Engineer: The target is archaeal 30S ribosomal protein S9, a component of the small ribosomal subunit. The site is a mostly helical surface mixing hydrophobic and charged side chains, and the binder is a nanobody, numbered sequentially rather than by an antibody scheme.

The target sequence: MKIIQTSGKRKRAIARATVKPGTGVIRINGVPVPKLTPQLAKMKIEELLIIVHDEKLKTVNIDVKVSGGGSLGQIDAARIALSRAITQFLKKKTVVKNIKAYDRSMLSGDSRQVERKKWGGRKARARFQKSYR

The starting nanobody: QVQLQESGGGLVQPGGSLRLSCAASGDTFRIRLYGWYRQSPGKQRELVATILRNGGAFHVYSVKGRFTISRENAKNAWYLQMNSLKPEDTGVYYCHAKDKDGNLSWGQGTQVTVSS

Computed backbone of the complex, before any changes:
């Protein structure tokens, strides 16, 4: 299975999410989501997970490592990394739509490809020229 | 900045139904997520259901098929229809809202008791 890795950043906090084959367990710095403290942190993560839930998520584990910043920044960074990892794993337009309706900033870390790099960015421009033949 | 008020709780027998209501006031146009949590005696508050501004509705597995969250935009209100109630559904139910900046609002709670 291909390993998916994503990152999230909020203020000074940086999170990295890794998707691996598993049984549906999601951990933040080794702590399973049902065991997270404080309750506010648990609630913020659970809100995201219910919105993105899909049966395919039962086939993977997601491990998030977060460091830096304050506790609220760390949770938000983790949410961003999770949103991007789950979106890449599921590849469903409805998941993306629901995350944006929930909180647009959850996917903002990948938005640079939209307007600036015009369908073809630097690396894609090289390939575009080749395929343009 | 958003104030929430629950209603509709009560005592019912197993298999019964209740409809919870949440009315919101204040800066309600900033709300992006509407939800219900519950807290059973001796346990932590847990998510039950949530609905997004775009109409997407989501329920935890333990209530799926029995509970339905819905939203009435014109009244700044959302609801939890609870059917086929079980004793394990007993607890204080809180309505919950989250605005676009991540600020949370909570109601004061309404008691639901399912008892034979």
């Amino acid at each position: 299975m291909k390993i998916i890795q994503t990152s999230g950043k909020r203020k000074r906090a940086i999170a990295r999410a890794t998707v691996k084959p598993g049984t549906g367990v999601i951990r933040i710095n080794g702590v399973p989501v049902p065991k997270l403290t404080p309750q506010l942190a648990k609630m913020k993560i659970e809100e995201l997970l219910i919105i993105v839930h899909d049966e395919k998520l039962k086939t993977v584990n997601i491990d998030v490592k977060v460091s830096g910043g304050g506790s609220l920044g760390q949770i938000d960074a983790a949410r961003i990394a999770l949103s991007r990892a789950i979106t890449q794993f599921l590849k469903k337009k409805t998941v993306v739509k629901n995350i944006k309706a929930y909180d647009r900033s959850m996917l903002s870390g990948d938005s640079r490809q939209v307007e600036r790099k015009k369908w073809g960015g630097r690396k894609a421009r090289a390939r575009f020229q080749k395929s343009y033949r | 900045q958003v104030q929430l008020q629950e209603s509709g709780g009560g005592l019912v027998q197993p298999g019964g139904s209740l409809r919870l209501s949440c009315a919101a006031s204040g800066d309600t146009f900033r709300i992006r997520l509407y939800g219900w949590y519950r807290q059973s005696p001796g346990k932590q508050r847990e998510l039950v259901a949530t609905i997004l501004r775009n109409g997407g509705a989501f329920h935890v597995y333990s209530v799926k098929g029995r509970f339905t969250i819905s939203r009435e935009n014109a009244k700044n209100a959302w609801y939890l229809q609870m059917n086929s109630l079980k004793p394990e559904d007993t607890g204080v139910y809180y309505c919950h809202a989250k605005d676009k900046d991540g600020n949370l609002s909570w109601g004061q709670g309404t008691q639901v008791t399912v008892s034979s």

Analyst: The structures are modeled, so every effect on binding is a prediction rather than a measurement.

Engineer: What does Phe58Leu, in the binder's CDR2, do?

Analyst: It is predicted to destabilize the complex severely. Phe58 rests against target Ile50, Ile51 and Asn98, and with leucine the nanobody has no reliable placement. Leucine is still hydrophobic, so this patch probably needs the reach and broad face of a ring. The starting design remains the template.

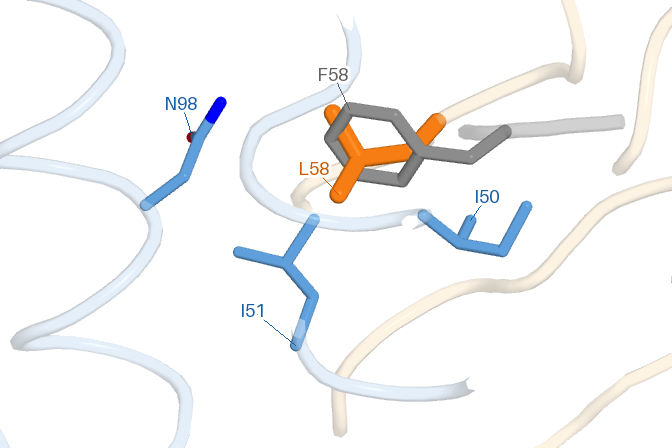
Phe58Leu, with the old side chain in gray, the new one in orange, and target Ile50, Ile51 and Asn98 in blue. In every panel, a dashed line is a polar contact in that particular model; the discussion ignores those that don't recur across predictions.

Engineer: Suppose Phe58Leu comes with Leu33Phe in CDR1 and Leu104Ser in CDR3?

Analyst: That variant is also predicted to destabilize the complex greatly. Binder Leu33 lies against target Glu47 and Tyr102, while binder Leu104 only grazes target Leu40 and Met43. The variant's position is too uncertain to show new contacts, and Phe58Leu alone could account for the loss.

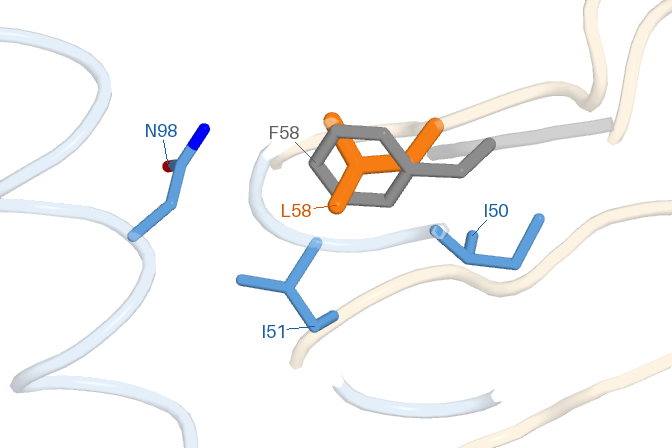
Phe58Leu beside target Ile50, Ile51 and Asn98.

Engineer: How about Leu52Ala in CDR2 with Leu104Met?

Analyst: Strong destabilization is predicted. Binder Leu52 fits against target Ile51, Asn98 and Tyr102, and alanine's methyl group probably cannot fill that space. No dependable binding geometry emerges, though, and the two substitutions cannot be separated.

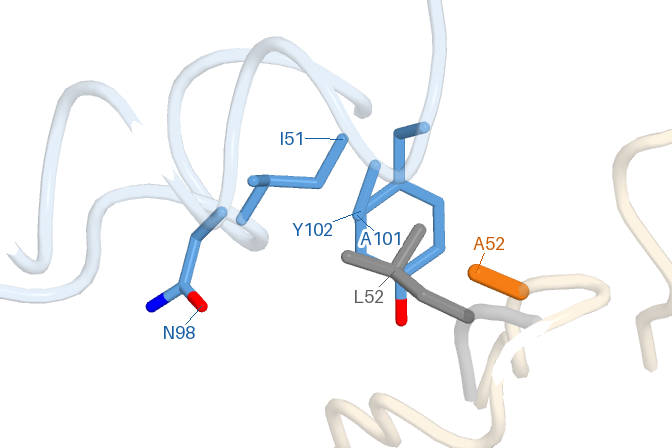
Leu52Ala with target Ile51, Asn98, Ala101 and Tyr102.

Engineer: And Phe29Ser in CDR1 with Lys98Phe in CDR3?

Analyst: Predicted stability is about unchanged, so the template stays. Binder position 29 makes no lasting contact either way. Binder Lys98 forms a salt bridge with target Glu47 and both touches and hydrogen bonds to target Tyr102, but it sits near the target's positive Arg79. Phenylalanine merely brushes target Lys44 and Tyr102. Relief from charge repulsion may offset the lost bonds.

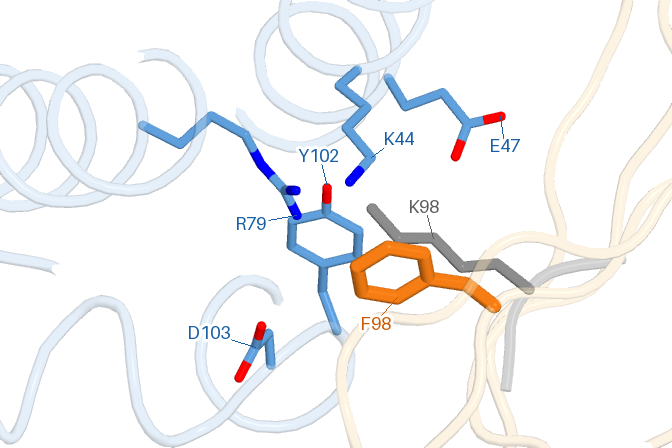
Lys98Phe among target Lys44, Glu47, Arg79, Tyr102 and Asp103.

Engineer: What happens with Arg32Lys in CDR1 plus Phe58Leu?

Analyst: The pair is predicted to destabilize the complex sharply. Binder Arg32 only skims target Ala101 and Tyr102, and the variant has no trustworthy placement. Since lysine preserves the charge, the missing ring at binder position 58 is the likelier cause.

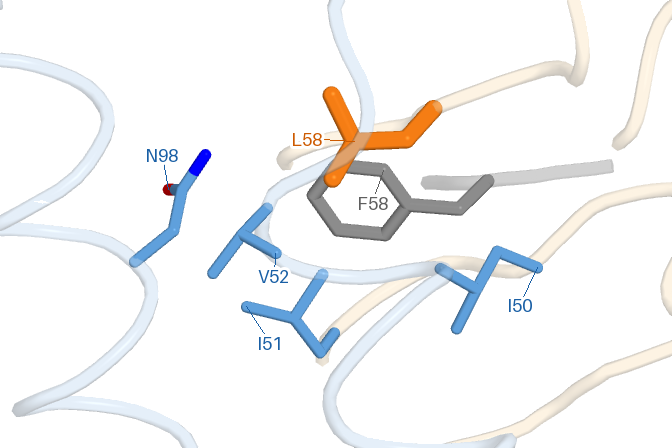
Phe58Leu near target Ile50, Ile51, Val52 and Asn98.

Engineer: And Asn54Arg with Phe58Leu, both in CDR2?

Analyst: Again, the prediction is a greatly destabilized complex. Binder Asn54 hydrogen bonds to target Asn98 and touches target Ala101. Where the longer arginine would go is unresolved, and its own effect is hidden, because every variant carrying Leu58 so far lacks a convincing binding geometry.

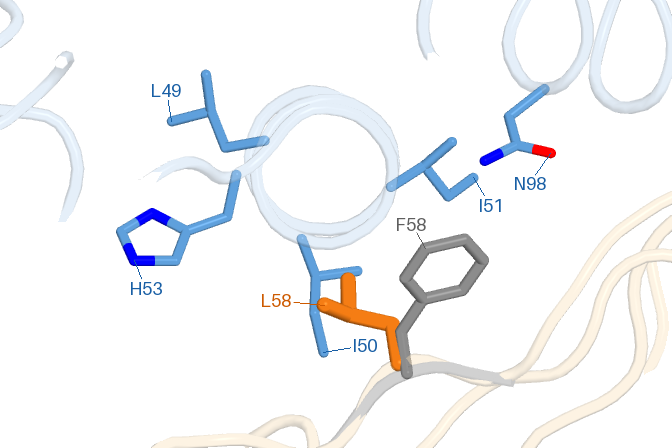
Phe58Leu, overlaid on the template's pose, with target Ile50, Ile51, His53 and Asn98.

Engineer: What about Arg32Lys, Phe58Tyr and Lys98Arg together?

Analyst: They are predicted to stabilize the complex, and this variant becomes the template. Binder Lys32 lies against target Tyr102 and hydrogen bonds to its backbone. Binder Tyr58 keeps a ring on target Ile50 and Ile51 and adds a hydrogen bond to target Asn98. Binder Arg98 retains the salt bridge to target Glu47, though it now lies against another positive residue, target Lys44.

Elsewhere, binder Leu47 gains contact with target Glu46, and binder Leu104 with target Met43, while binder Tyr37, Asn54 and His96 lose hydrogen bonds. No single substitution can take the credit.

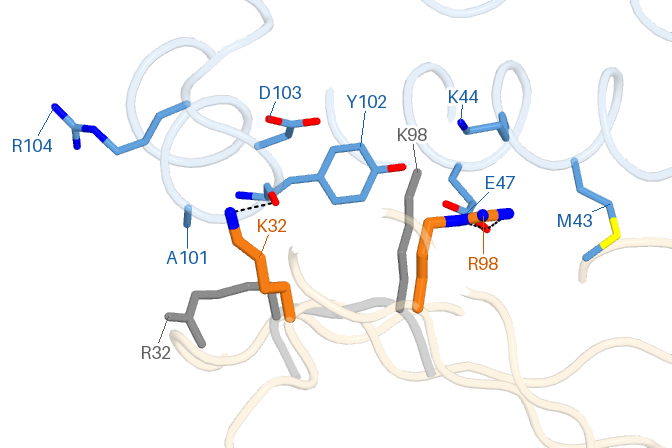
Lys98Arg and Arg32Lys with target Met43, Lys44, Glu47, Ala101 and Tyr102.

Engineer: On that template, what does Leu33Ala do?

Analyst: It is predicted to destabilize the complex heavily. Leucine spans target Glu47 and Tyr102, whereas alanine scarcely reaches Tyr102. Binder Arg98 picks up contact with that tyrosine, but not enough to compensate. This single substitution suggests that leucine's bulk fills an important space.

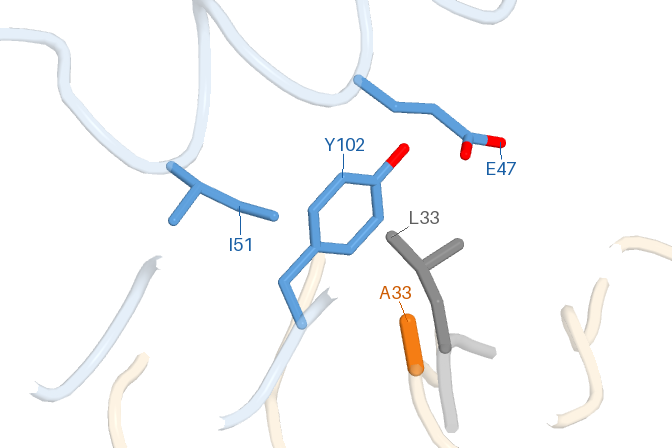
Leu33Ala beside target Glu47, Ile51 and Tyr102.

Engineer: How do Tyr58Ile and Leu104Phe fare?

Analyst: A large destabilization is predicted. Binder Ile58 keeps contact with target Ile51 but loses Ile50 and the hydrogen bond to Asn98. Binder Phe104 meets target Met43 as leucine does. Binder Leu33 gains target Ile51, but binder Tyr37 and Leu47 lose their packing against target Met43 and Glu46, respectively. The result fits a need for a ring at position 58, although Phe104 may contribute.

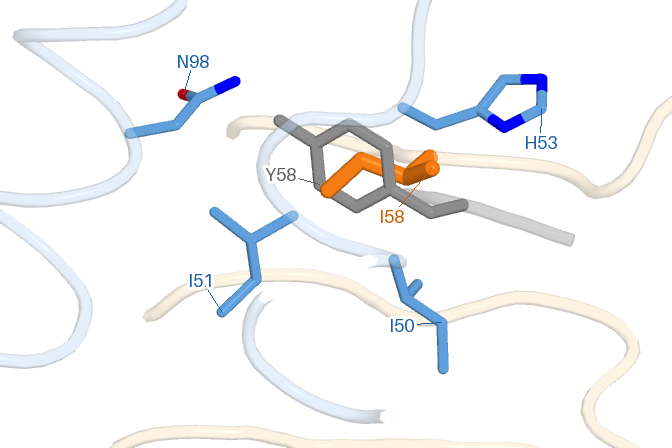
Tyr58Ile with target Ile50, Ile51, His53 and Asn98.

Engineer: And Lys32Asn with Tyr58Asp?

Analyst: These are predicted to destabilize the complex. Binder Asn32 keeps the hydrogen bond to the backbone of target Tyr102 but gives up the packing. Binder Asp58 holds none of tyrosine's contacts, plausibly because a short, charged side chain suits two isoleucines poorly. The contacts do not explain why this loss is milder than those involving leucine or isoleucine there.

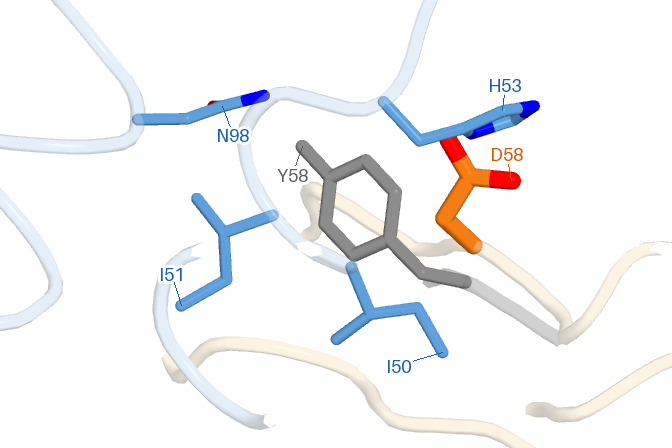
Tyr58Asp with target Ile50, Ile51, His53 and Asn98.

Engineer: What if Arg98Lys alone restores the starting residue?

Analyst: That is predicted to destabilize the complex greatly. Arginine lies along target Lys44 and Glu47 and pairs with the latter's charge, while the lysine variant cannot be placed reliably. Yet lysine makes that salt bridge in the starting design, so its effect apparently depends on binder positions 32 and 58, now lysine and tyrosine.

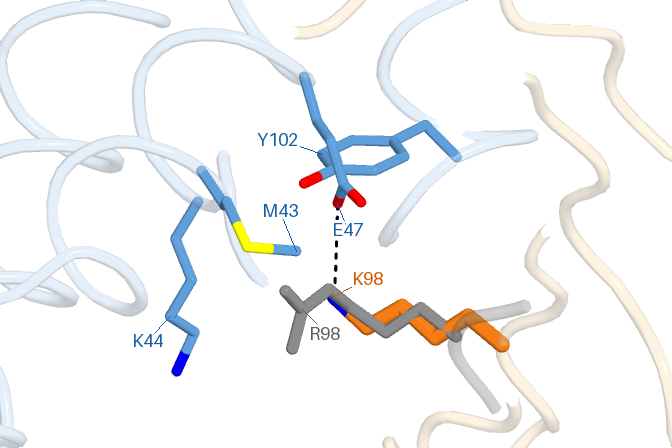
Arg98Lys near target Met43, Lys44, Glu47 and Tyr102.

Engineer: What comes of Lys32Arg with Arg98Tyr?

Analyst: This pair is predicted to stabilize the complex, and both substitutions enter the template. Binder Tyr98 gives up the salt bridge but hydrogen bonds to target Arg79 and Asp103, nestling against both and against target Tyr102. A neutral ring with a hydroxyl may suit this spot because it bonds to either charge without repelling target Lys44 or Arg79.

Binder Arg32 stays against target Tyr102 without the backbone bond. Binder Tyr37 and His96 recover their hydrogen bonds to target Glu47, so that acid still has partners, while binder Leu47 and Leu104 lose their added contacts.

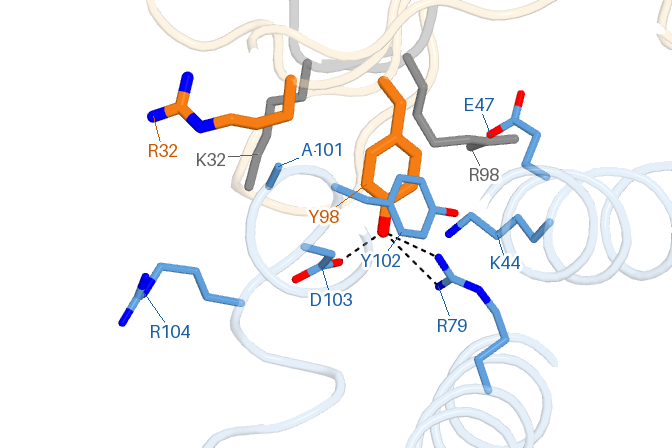
Arg98Tyr and Lys32Arg with target Lys44, Glu47, Arg79, Tyr102 and Asp103.

Engineer: And Tyr58Phe, which removes a hydroxyl?

Analyst: Stabilization is predicted, making this variant the template. The ring still covers target Ile50 and Ile51 but no longer hydrogen bonds to target Asn98, which bonds to binder Asn54 instead. Binder Leu52 loses contact with target Ile51. The ring seems to be what matters, and Asn54 may be the better partner for the target's amide in this setting.

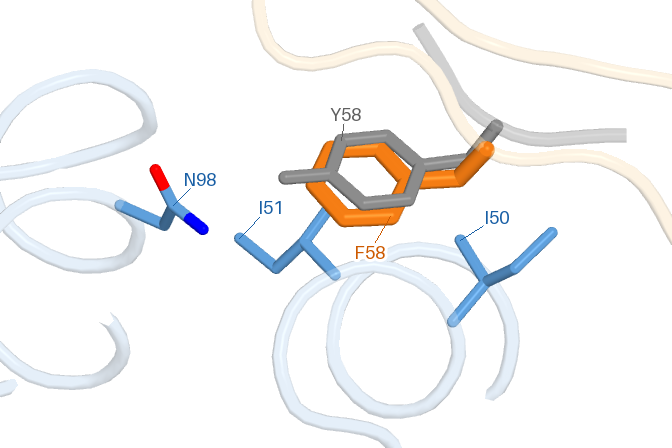
Tyr58Phe beside target Ile50, Ile51 and Asn98.

Engineer: What about its CDR2 neighbor, with His59Met?

Analyst: The complex is predicted to be about as stable as before, and the template keeps histidine. Both side chains only graze target Ile50, which suggests a peripheral position.

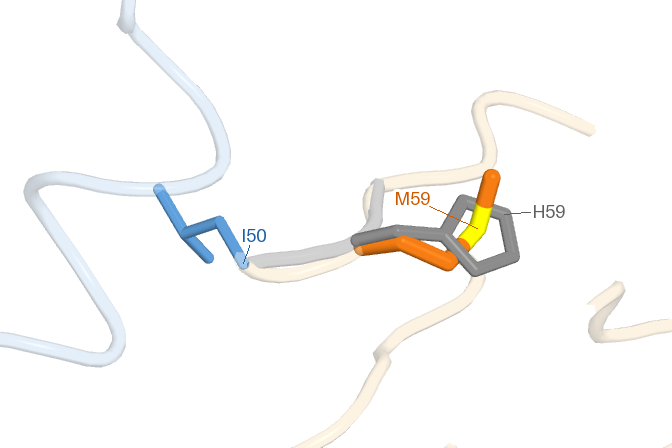
His59Met beside target Ile50.

Engineer: How does Arg32Tyr do with His96Asn in CDR3?

Analyst: Together they are predicted to destabilize the complex severely. In the template, binder Arg32 leans on target Tyr102, and binder His96 touches and hydrogen bonds to target Glu47. The variant has no credible placement. Asparagine may be too short to reach the acid, or tyrosine may fit poorly at position 32.

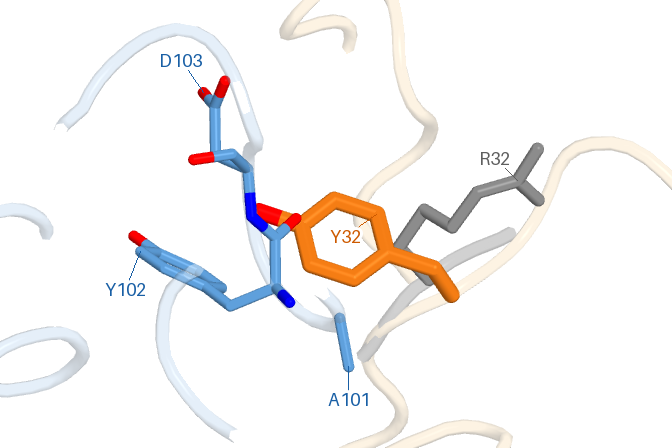
Arg32Tyr, overlaid on the template's pose, with target Ala101, Tyr102 and Asp103.

Engineer: And Leu52Phe with Gly102Asn in the binder's CDR3?

Analyst: The predicted effect is strongly destabilizing. Binder Leu52 sits against target Asn98 and Tyr102, and the backbone of binder Gly102 hydrogen bonds to target Lys44. The new contacts are too uncertain to describe. Phenylalanine could crowd its neighbors, or asparagine could disfavor a loop shape that glycine allows.

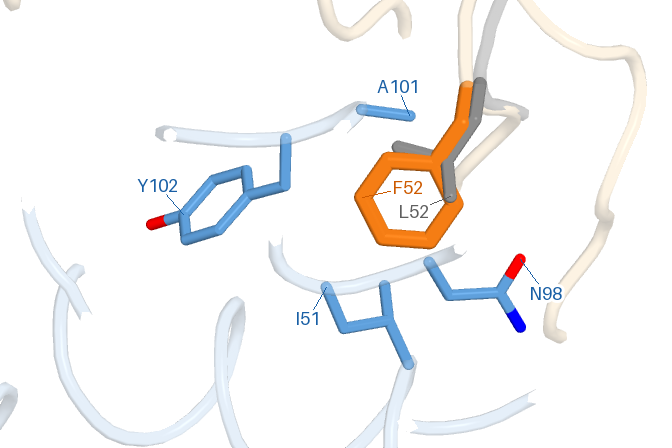
Leu52Phe, overlaid on the template's pose, with target Ile51, Asn98, Ala101 and Tyr102.

Engineer: What do Asn54Tyr and Tyr98Val do?

Analyst: They are predicted to destabilize the complex by a wide margin. Binder Tyr54 loses the hydrogen bond to target Asn98 and hardly meets Ala101. Binder Val98, short and nonpolar, loses the bonds to target Arg79 and Asp103 and only brushes Glu47. Binder Leu52 regains target Ile51, but two polar anchors are gone, and either loss could matter.

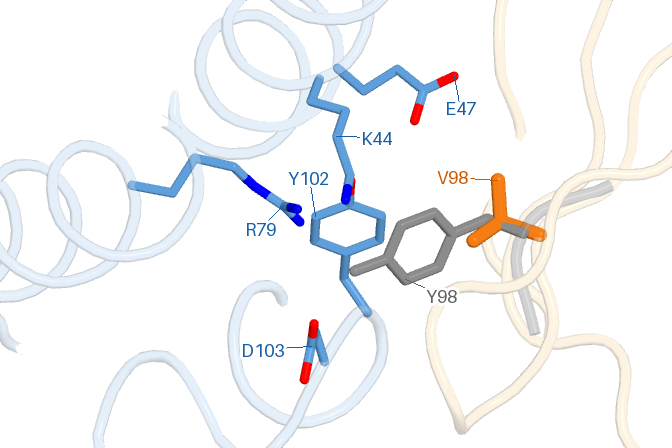
Tyr98Val among target Lys44, Glu47, Arg79, Tyr102 and Asp103.

Engineer: Which design comes out best overall?

Analyst: The template reached with Tyr58Phe: QVQLQESGGGLVQPGGSLRLSCAASGDTFRIRLYGWYRQSPGKQRELVATILRNGGAFHVYSVKGRFTISRENAKNAWYLQMNSLKPEDTGVYYCHAYDKDGNLSWGQGTQVTVSS

Its modeled interface is confident, and its complex is predicted to be far more stable than the starting one. Binder positions 32 and 58 have returned to their original residues, so the whole net gain belongs to Lys98Tyr.

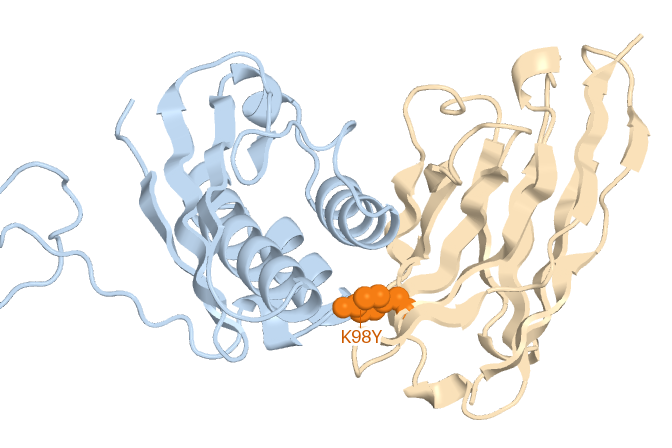
The whole final complex, with the target pale blue, the binder pale orange and the Lys98Tyr side chain as orange spheres.

Engineer: So what does this target want from a binder?

Analyst: The predictions favor tyrosine at binder position 98, with its ring against target Tyr102 and hydrogen bonds to target Arg79 and Asp103. The variant with phenylalanine there gains nothing, which points to the hydroxyl, though it also carries Phe29Ser. They favor an aromatic ring at binder position 58 over target Ile50 and Ile51, preferably phenylalanine when Tyr98 is present, and leucine's bulk at binder position 33.

Around these, the modeled interface uses binder Tyr37 and His96 to hydrogen bond to target Glu47, binder Asn54 to bond to target Asn98, and binder Tyr37 and Trp106 to cover target Met43. Binder Leu52, Asn54, His96 and Gly102 look worth keeping, although each is changed only alongside another substitution. The predictions argue against aliphatic or acidic replacements for the ring at 58 and against shrinking 33, and they prefer neutral tyrosine at 98 to a positive charge near target Lys44 and Arg79.